# Design review: a minibinder against ECF RNA polymerase sigma-E factor

Target sequence: MKGAGPSLPSDFELLDRWRADDQDAGNQLFQRHLDSVYQFFESKLGGDEVGDLVQRTFLACVRSRDVFRKQSSFRTYMFAIARNELYSFFRRKVGSPIDFELRSAVDLGTSPSVAAARGQRQVALIEALRSLAVDQQLILELHYWEDFDAGELGEVLGIDRTTARTRLHRARKQLRVELERRGHGSWSEP

Starting binder sequence: SIEEQLERIREFVRQLNRRATPSQRRVLEEMKERYEREFRRGEITIAEARFQLKLLLLEMDVQDA

The predicted pose of the binder on its target:
């Protein structure tokens, strides 16, 4: 049976079926979100661990019993879990407590690939993003890459909408400051 | 297939254009066409093209007055 548009199963329907051992539903859900979750980890880690963390994220989605999240979309649920997996990875790597509002991916010793960067402006942008606190890099990427609004950012980060909006604003300003420091403070067309 | 992969670029640009200003949209469309040509020539992957477009919008939005 071929369906079009709204007849396709929702993310949560696929998740429920996956939890009930429907492997085809699990594959559909995985393929639907793979690129986004992969990019989420790769922008901060850039290493061999990205695939494992993607798999851990989807496994945790299946195993979590967090019923109060029925008010969230699957995507905000999934990225909240991905955030927790990212934090766990960094804690294992460093072996001590980390304040993700203060420490950057650079501080935590990751070396993401810059192979896709084209020219000094993009290298500077990637380096500037990595020099922000992990939570600032997260909120920028979730907003710009995943199109999350302040309410959705709040759901992923475990903060209220007003705080999320304020943090997004500050993250944007901090990124601009870092770009200015690197000699890239104004836009020019490529 | 090649056409299916190119559709991933097009869909991504449509997503970005929902938030883009008219001048940003013009740049995104021009670069989309350039990256489609580069992809057909084997010069970039779809992942690289999407990455370029993400960086471009972020840079324009953060630095644009």

The target was an ECF RNA polymerase sigma-E factor from Myxococcota, possibly a single domain of it. The site combined a hydrophobic surface, including Leu125, Ile126, Tyr144, Trp145 and Leu175, with charged residues such as Arg118, Arg121, Asp147, Arg172 and Arg176. The 65-residue starting binder met it mainly through the third of its three helices.

All structures and binding effects described here, however plausible, were computed rather than measured. Each trial mutated the template, meaning the best design up to that point. Residues numbered above 65 belong to the target, and the rest to the binder unless stated otherwise.

## Trial 1: glutamate 38 to lysine, glutamate 43 to aspartate

Glu38, in helix 2, formed a salt bridge with target Arg118, while Glu43, in the following loop, had no lasting contact. Set against the template, the variant was a weaker predicted binder and was dropped. Lys38 lost the bridge, Asp43 only grazed Arg118, and Glu48 paired with the arginine instead. A positive charge near Arg118 may have been unfavorable, though the mutations were not separated.

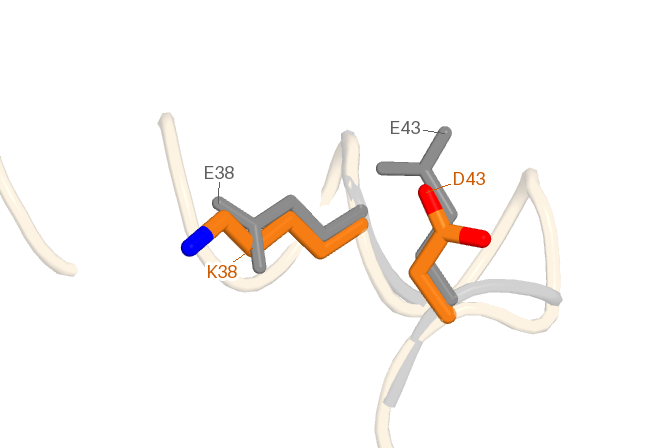
Glutamate 38 to lysine and glutamate 43 to aspartate, with the old binder laid onto the new pose, old side chains gray and new ones orange; target residues, blue in close-ups, are too distant to appear here. Here and below, any dashes link polar atoms that lie close in one sampled model; the description keeps to bonds found in a majority of the models.

## Trial 2: tyrosine 35 to tryptophan

Tyr35, in helix 2, lightly brushed target Arg118. The tryptophan variant was modelled as the stronger binder and became the template. Trp35 itself had no persistent target contact, but Gln24 reached Trp187 and Lys54 hydrogen-bonded to the Trp145 backbone, while Arg19 left Tyr144's surface. Any benefit was probably indirect, perhaps through altered packing of the binder's helices.

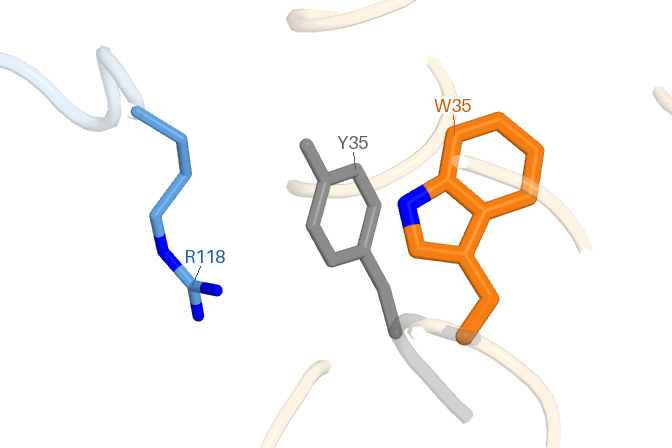
Tyrosine 35 to tryptophan, shown with target Arg118.

## Trial 3: valine 27 to lysine, arginine 34 to glutamate

In helix 2, Val27 rested against target Arg121 and Trp187, and Arg34 lay near the like-charged Arg118. In silico, the pair lowered affinity, so the template stayed. Lys27 kept only Trp187, and Glu34 made no lasting contact. Replacing a small hydrophobic residue with a cation beside Arg121 may have outweighed any relief of repulsion at Arg118.

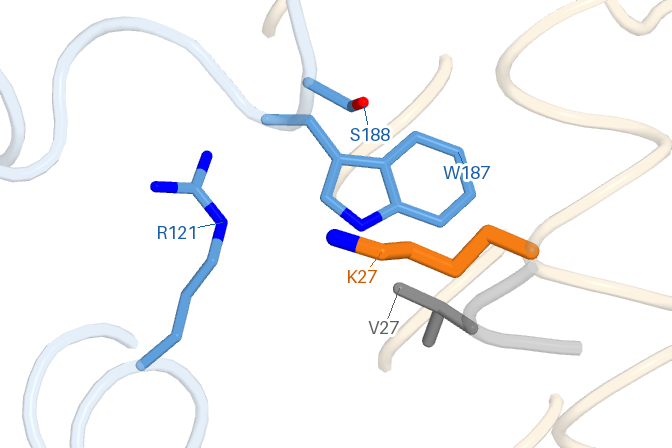
Valine 27 to lysine, with target Arg121, Trp187 and Ser188.

## Trial 4: glutamine 15 to arginine, tryptophan 35 to tyrosine, lysine 54 to proline

Gln15, in helix 1, and Trp35 had no regular target partners. Lys54, in helix 3, lay against Trp145, hydrogen-bonded to its backbone and paired with Asp147. Compared with the template, the variant was a stronger predicted binder, and all three mutations were carried forward.

Pro54 nestled against Tyr144 and Trp145, and Arg19 took up a salt bridge with Asp147. Arg15 sat near the like-charged target Arg75, and the restored Tyr35 grazed Arg118. Proline usually strains a helix, but its compact ring may have suited this aromatic surface; its own share of the gain was not isolated.

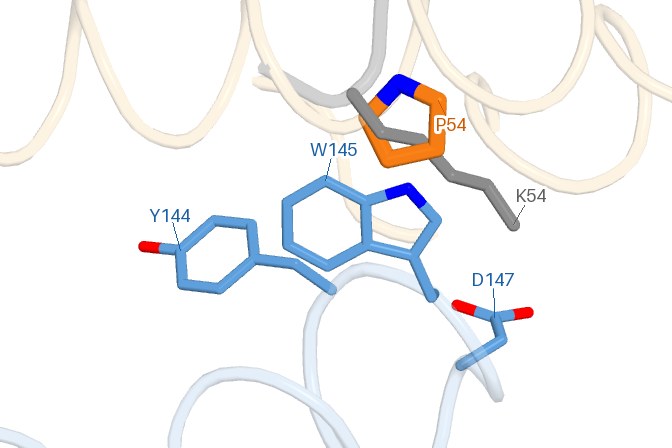
Lysine 54 to proline, with target Tyr144, Trp145 and Asp147.

## Trial 5: glutamate 43 to aspartate, isoleucine 44 to glutamate, leucine 55 to phenylalanine

Loop residues Glu43 and Ile44 skimmed target Arg118, while Leu55, in helix 3, sat among Gln122, Leu125, Ile126 and Trp145. The variant built from this template was computed to be by far the weaker binder and was discarded. It could not be placed reliably on the target, leaving its contacts unknown. Phenylalanine may have been too bulky for the leucine's pocket, but the loop mutations could also have contributed.

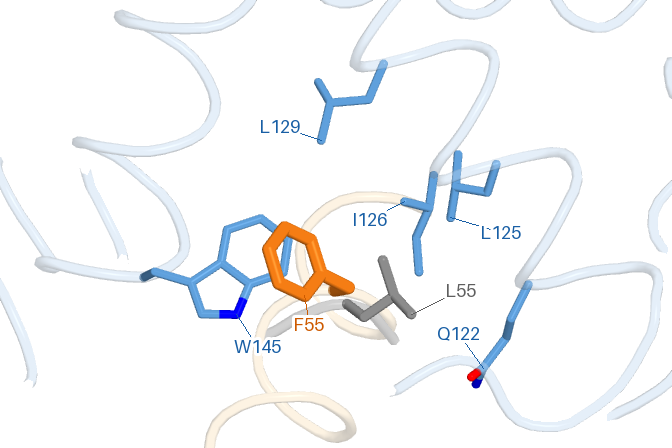
Leucine 55 to phenylalanine, laid onto the earlier design's pose, with target Gln122, Leu125, Ile126, Leu129 and Trp145.

## Trial 6: leucine 16 to phenylalanine

Leu16, in helix 1, made marginal contact with target Tyr144. The mutation was predicted to lower affinity and was not kept. Phe16 touched Tyr144 just as lightly, so the contacts did not explain the loss. The larger ring may have fitted poorly within the binder.

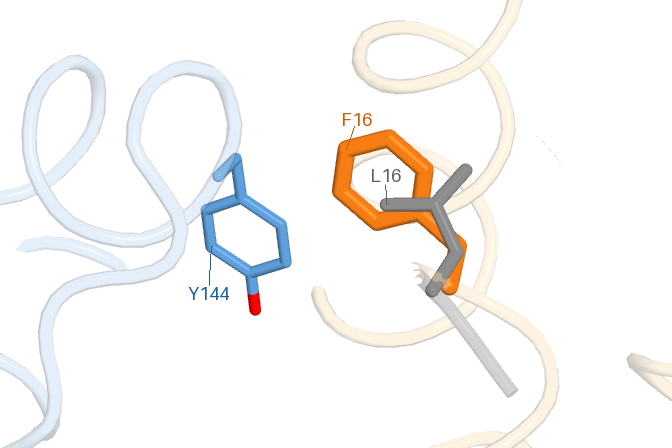
Leucine 16 to phenylalanine, beside target Tyr144.

## Trial 7: isoleucine 44 to arginine, leucine 57 to valine, glutamate 59 to proline

Ile44 grazed target Arg118. In helix 3, Leu57 leaned on Tyr144, and Glu59 paired with Arg121 and touched Leu125. Against the template, the variant was a much weaker modelled binder and was set aside.

Arg44 found no stable partner, Val57 scarcely reached Tyr144, and Pro59 met Leu125 and Trp187 without the salt bridge. Valine and proline are both poorer helix formers than the residues they replaced, so strain in helix 3 may have compounded the lost contacts.

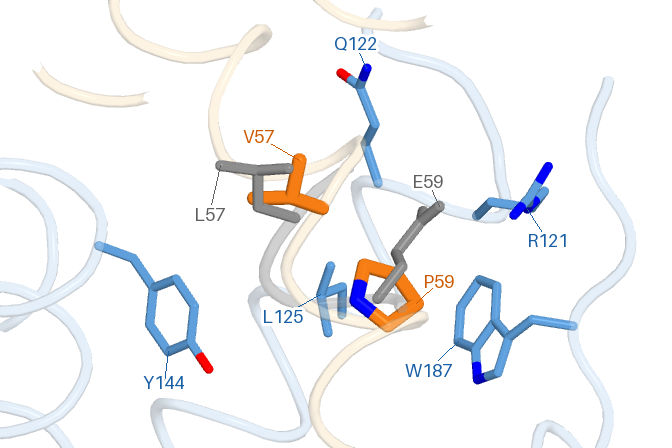
Glutamate 59 to proline and leucine 57 to valine, with target Arg121, Gln122, Leu125, Tyr144 and Trp187.

## Trial 8: glutamate 38 to arginine, glutamate 43 to leucine, phenylalanine 51 to arginine

Glu38 bridged to target Arg118, which Glu43 brushed, and Phe51, in helix 3, covered Ala116, Ile126 and Trp145. The resulting variant was the weaker binder in the prediction, and the template stood. Arg38 and Leu43 had no lasting contacts. Arg51 retained Ala116 and a backbone hydrogen bond to Trp145 but lost the packing against Ile126 and Trp145. Poorer hydrophobic contact and added positive charge near an arginine-rich site were both plausible causes.

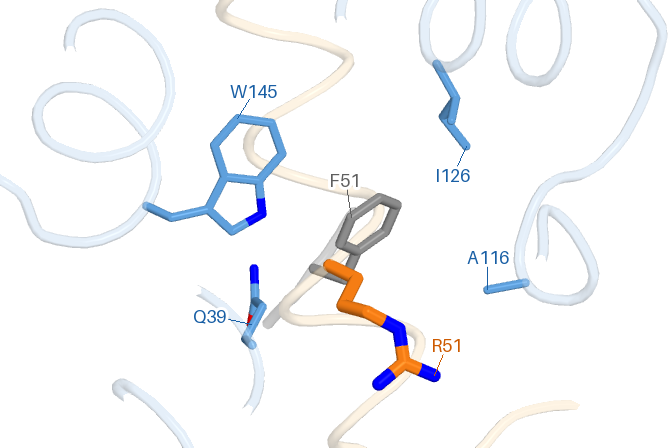
Phenylalanine 51 to arginine, with target residues Gln39, Ala116, Ile126 and Trp145.

## Trial 9: glutamate 43 to glutamine, leucine 57 to tryptophan

Glu43 lay at the fringe of target Arg118, and Leu57 rested on Tyr144. In silico, the mutations left affinity about the same, and neither was adopted. Gln43 had no persistent contact, while Trp57 lay against Tyr144 and Pro54 lost its contact there. Position 57 appeared to have room for a larger side chain, perhaps trading one contact for another.

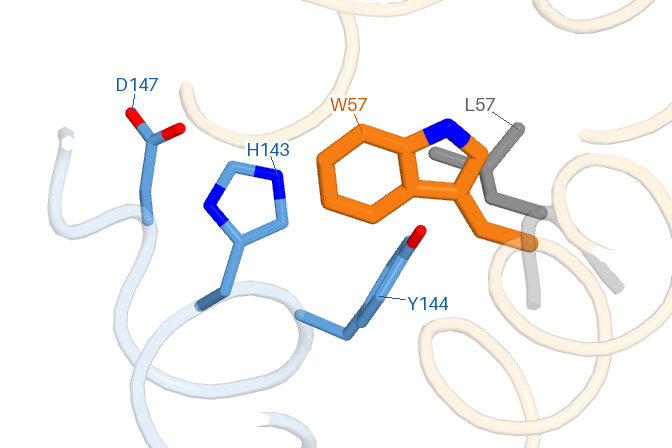
Leucine 57 to tryptophan, with target His143, Tyr144 and Asp147.

## Trial 10: glutamine 52 to asparagine, alanine 65 to leucine

Gln52, in helix 3, hydrogen-bonded to target Gln122 and the Ala116 backbone and lay along Arg118. The C-terminal Ala65 only just reached Lys173 and Arg176. Set against the template, the variant was a stronger predicted binder and replaced it.

Asn52 hydrogen-bonded to the backbones of Ala116 and Arg118 and contacted Ala117. Leu65 lay across Arg172, Lys173 and Arg176, its backbone hydrogen-bonding to Arg176. The shorter amide may have matched the target loop better, and leucine could cover the aliphatic stems of the basic side chains. Either or both could have supplied the gain.

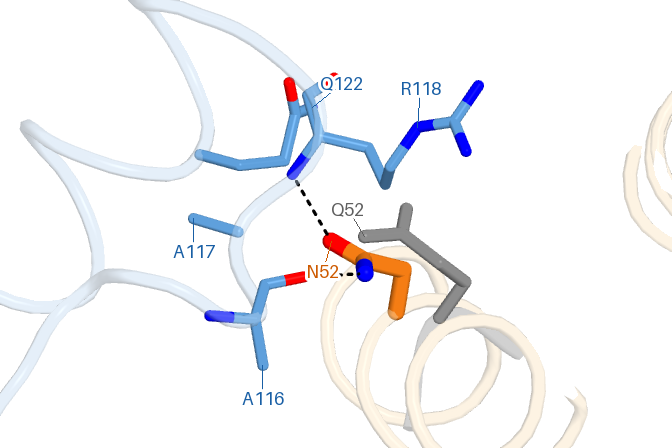
Glutamine 52 to asparagine, with target Ala116, Ala117, Arg118 and Gln122.

## Trial 11: leucine 16 to tyrosine, isoleucine 44 to threonine, leucine 56 to phenylalanine

Leu16 grazed target Tyr144, Ile44 now rested on Arg118, and Leu56, in helix 3, brushed Pro190. The variant made from this template was expected to be much the weaker binder and was dropped. Tyr16 hydrogen-bonded to the Tyr144 backbone and Phe56 pressed against Pro190, but Thr44 hardly reached Arg118 and Arg18 lost a salt bridge with Asp147. As in trial 6, an aromatic residue at position 16 may have crowded the binder, though it was not tested alone here.

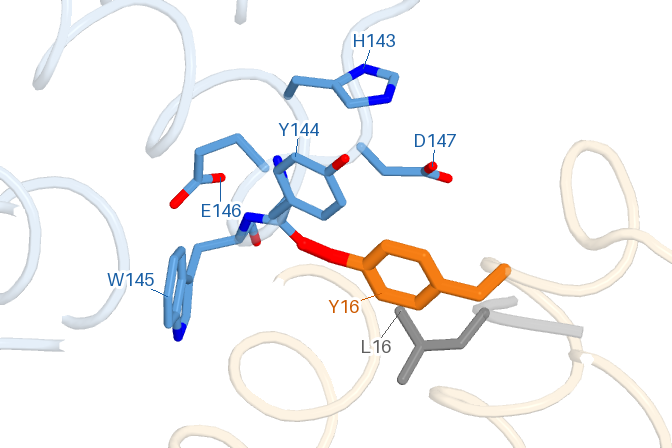
Leucine 16 to tyrosine, with target residues His143 through Asp147.

## Trial 12: phenylalanine 12 to isoleucine, arginine 34 to glutamate

Neither Phe12, in helix 1, nor Arg34 had a sustained target contact in this template. Together the mutations raised computed affinity, and both were kept. The new residues also stayed off the target, but Arg50 gained a hydrogen bond to target Gln39 and a salt bridge with Glu146. Internal repacking or a more negative charge may have helped indirectly. Glu34 had also appeared in the losing variant of trial 3, so its own effect remained uncertain.

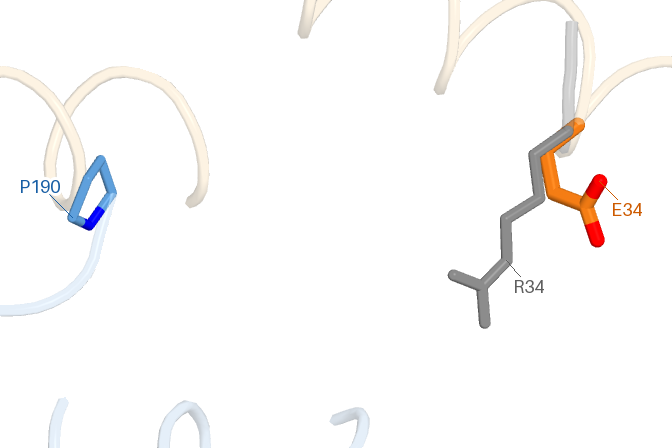
Arginine 34 to glutamate, shown with target Pro190.

## Trial 13: arginine 50 to tyrosine, leucine 55 to glutamate, leucine 65 to alanine

Arg50, in helix 3, engaged target residues Ser36, Gln39 and Glu146. Leu55 occupied its pocket, and Leu65 covered Arg172, Lys173 and Arg176. Relative to the template, the variant was a far weaker predicted binder and was discarded.

Tyr50 made only a hydrogen bond to the Trp145 backbone, Glu55 hydrogen-bonded to Gln122 but lost Ile126, and Ala65 kept just its backbone bond to Arg176. A charge in a largely hydrophobic pocket probably added to the cost of the lost salt bridge and packing.

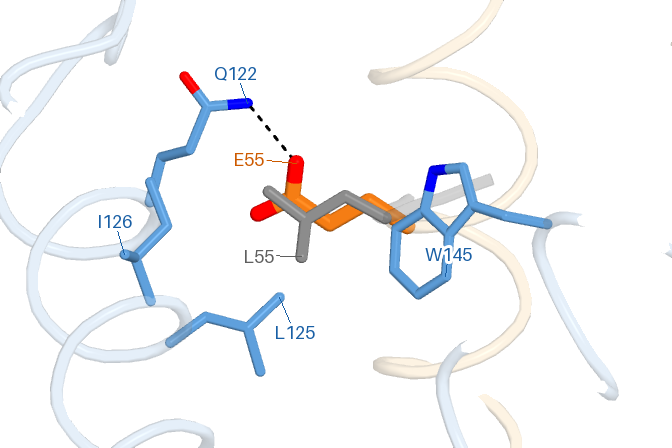
Leucine 55 to glutamate, with target Gln122, Leu125, Ile126 and Trp145.

## Trial 14: glutamate 38 to valine

Glu38 still formed its salt bridge with target Arg118. The valine variant was modelled as neither stronger nor weaker, and the template was retained. Val38 had no lasting target contact, suggesting that the bridge was dispensable. The losses in trials 1 and 8 therefore more likely reflected the introduced positive charge or the accompanying mutations.

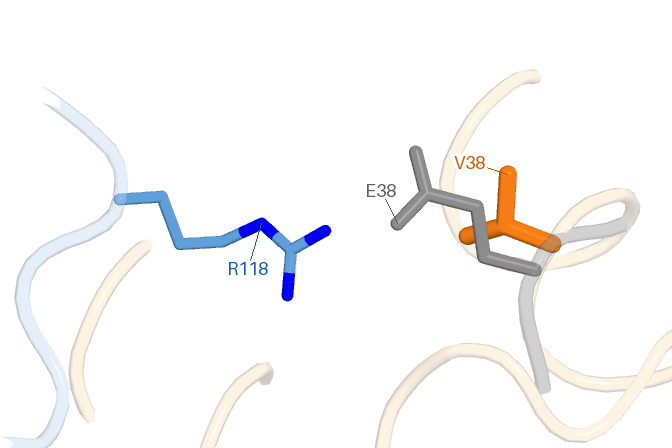
Glutamate 38 to valine, shown with target Arg118.

## Trial 15: arginine 50 to glutamate, valine 62 to glutamate

Arg50 held target residues Ser36, Gln39 and Glu146, while Val62, late in helix 3, sat against Leu175 and Arg176. In silico, the pair lowered affinity sharply and was rejected. Glu50 lost its polar partners and merely skimmed Trp145. Glu62 gained a salt bridge with Arg176 but left Leu175, and Leu65 no longer lay against Arg176. The new bridge apparently could not offset these losses, and Glu146 may have repelled Glu50.

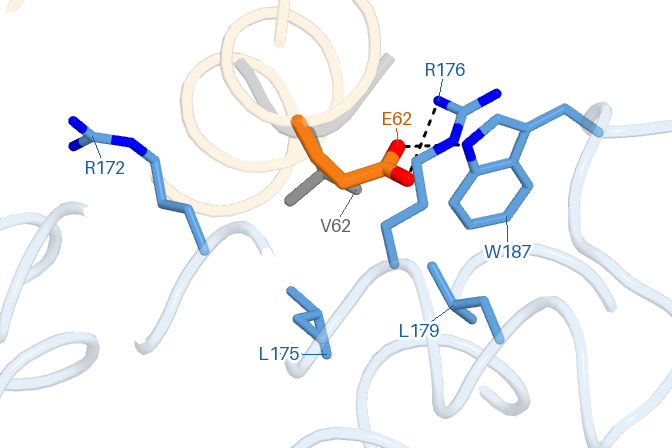
Valine 62 to glutamate, with target Arg172, Leu175, Arg176, Leu179 and Trp187.

## Trial 16: tyrosine 35 to tryptophan, leucine 55 to glutamine

Tyr35 now rested against target Arg118, and Leu55 contacted Gln122, Leu125, Ile126 and Trp145. Set against the template, the variant was a weaker predicted binder and was not kept. Trp35 maintained the Arg118 contact, but Gln55 lost Ile126, and Arg8 and Arg50 lost their salt bridges. Since tryptophan 35 alone had helped in an earlier template, the polar residue at position 55 was the likelier cause.

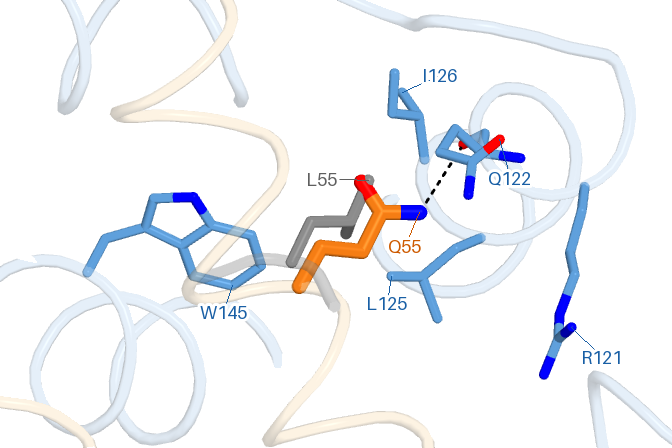
Leucine 55 to glutamine, with target Arg121, Gln122, Leu125, Ile126 and Trp145.

## The final design

The best design came from trial 12: SIEEQLERIREIVRRLNRRATPSQRRVLEEMKEEYEREFRRGEITIAEARFNLPLLLLEMDVQDL

It carried phenylalanine 12 to isoleucine, glutamine 15 to arginine, arginine 34 to glutamate, glutamine 52 to asparagine, lysine 54 to proline and alanine 65 to leucine. It was predicted to bind far better than the starting design, with a confidently modelled interface.

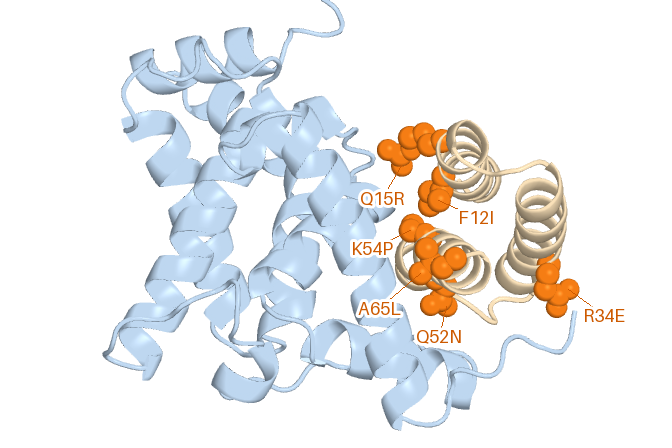
The whole final complex, with the target pale blue, the binder pale orange and the side chains that differ from the start as orange spheres.

## What this target wants from a binder

The predictions favored a hydrophobic face on helix 3. Phe51 and Leu55 met target Ile126 and Trp145, Pro54, Leu57 and Leu58 gathered around Tyr144, Val62 met Leu175, and the terminal Leu65 extended the surface over Arg172, Lys173 and Arg176. Leucine looked best at position 55, where every variant with an aromatic, charged or polar replacement fared worse, although each carried other mutations.

Around that face, the favored designs placed complementary polar groups. Arg8 paired with target Asp35, Arg18 and Arg19 with Asp147, and Arg50 with Glu146. Glu59 and Asp61 answered Arg121 and Arg172, and the short amide of Asn52 reached the Ala116 backbone. Several of these positions were never mutated, so their roles rested on modelled contacts alone.

The predictions tolerated valine at position 38 and tryptophan at 57, but disfavored aromatic residues at 16. On the less certain evidence of combined mutations, they also argued against cations at 27, 38 and 51, glutamate at 50 and 62, and proline at 59. Preserving the hydrophobic face generally served better than trading part of it for a new hydrogen bond or salt bridge.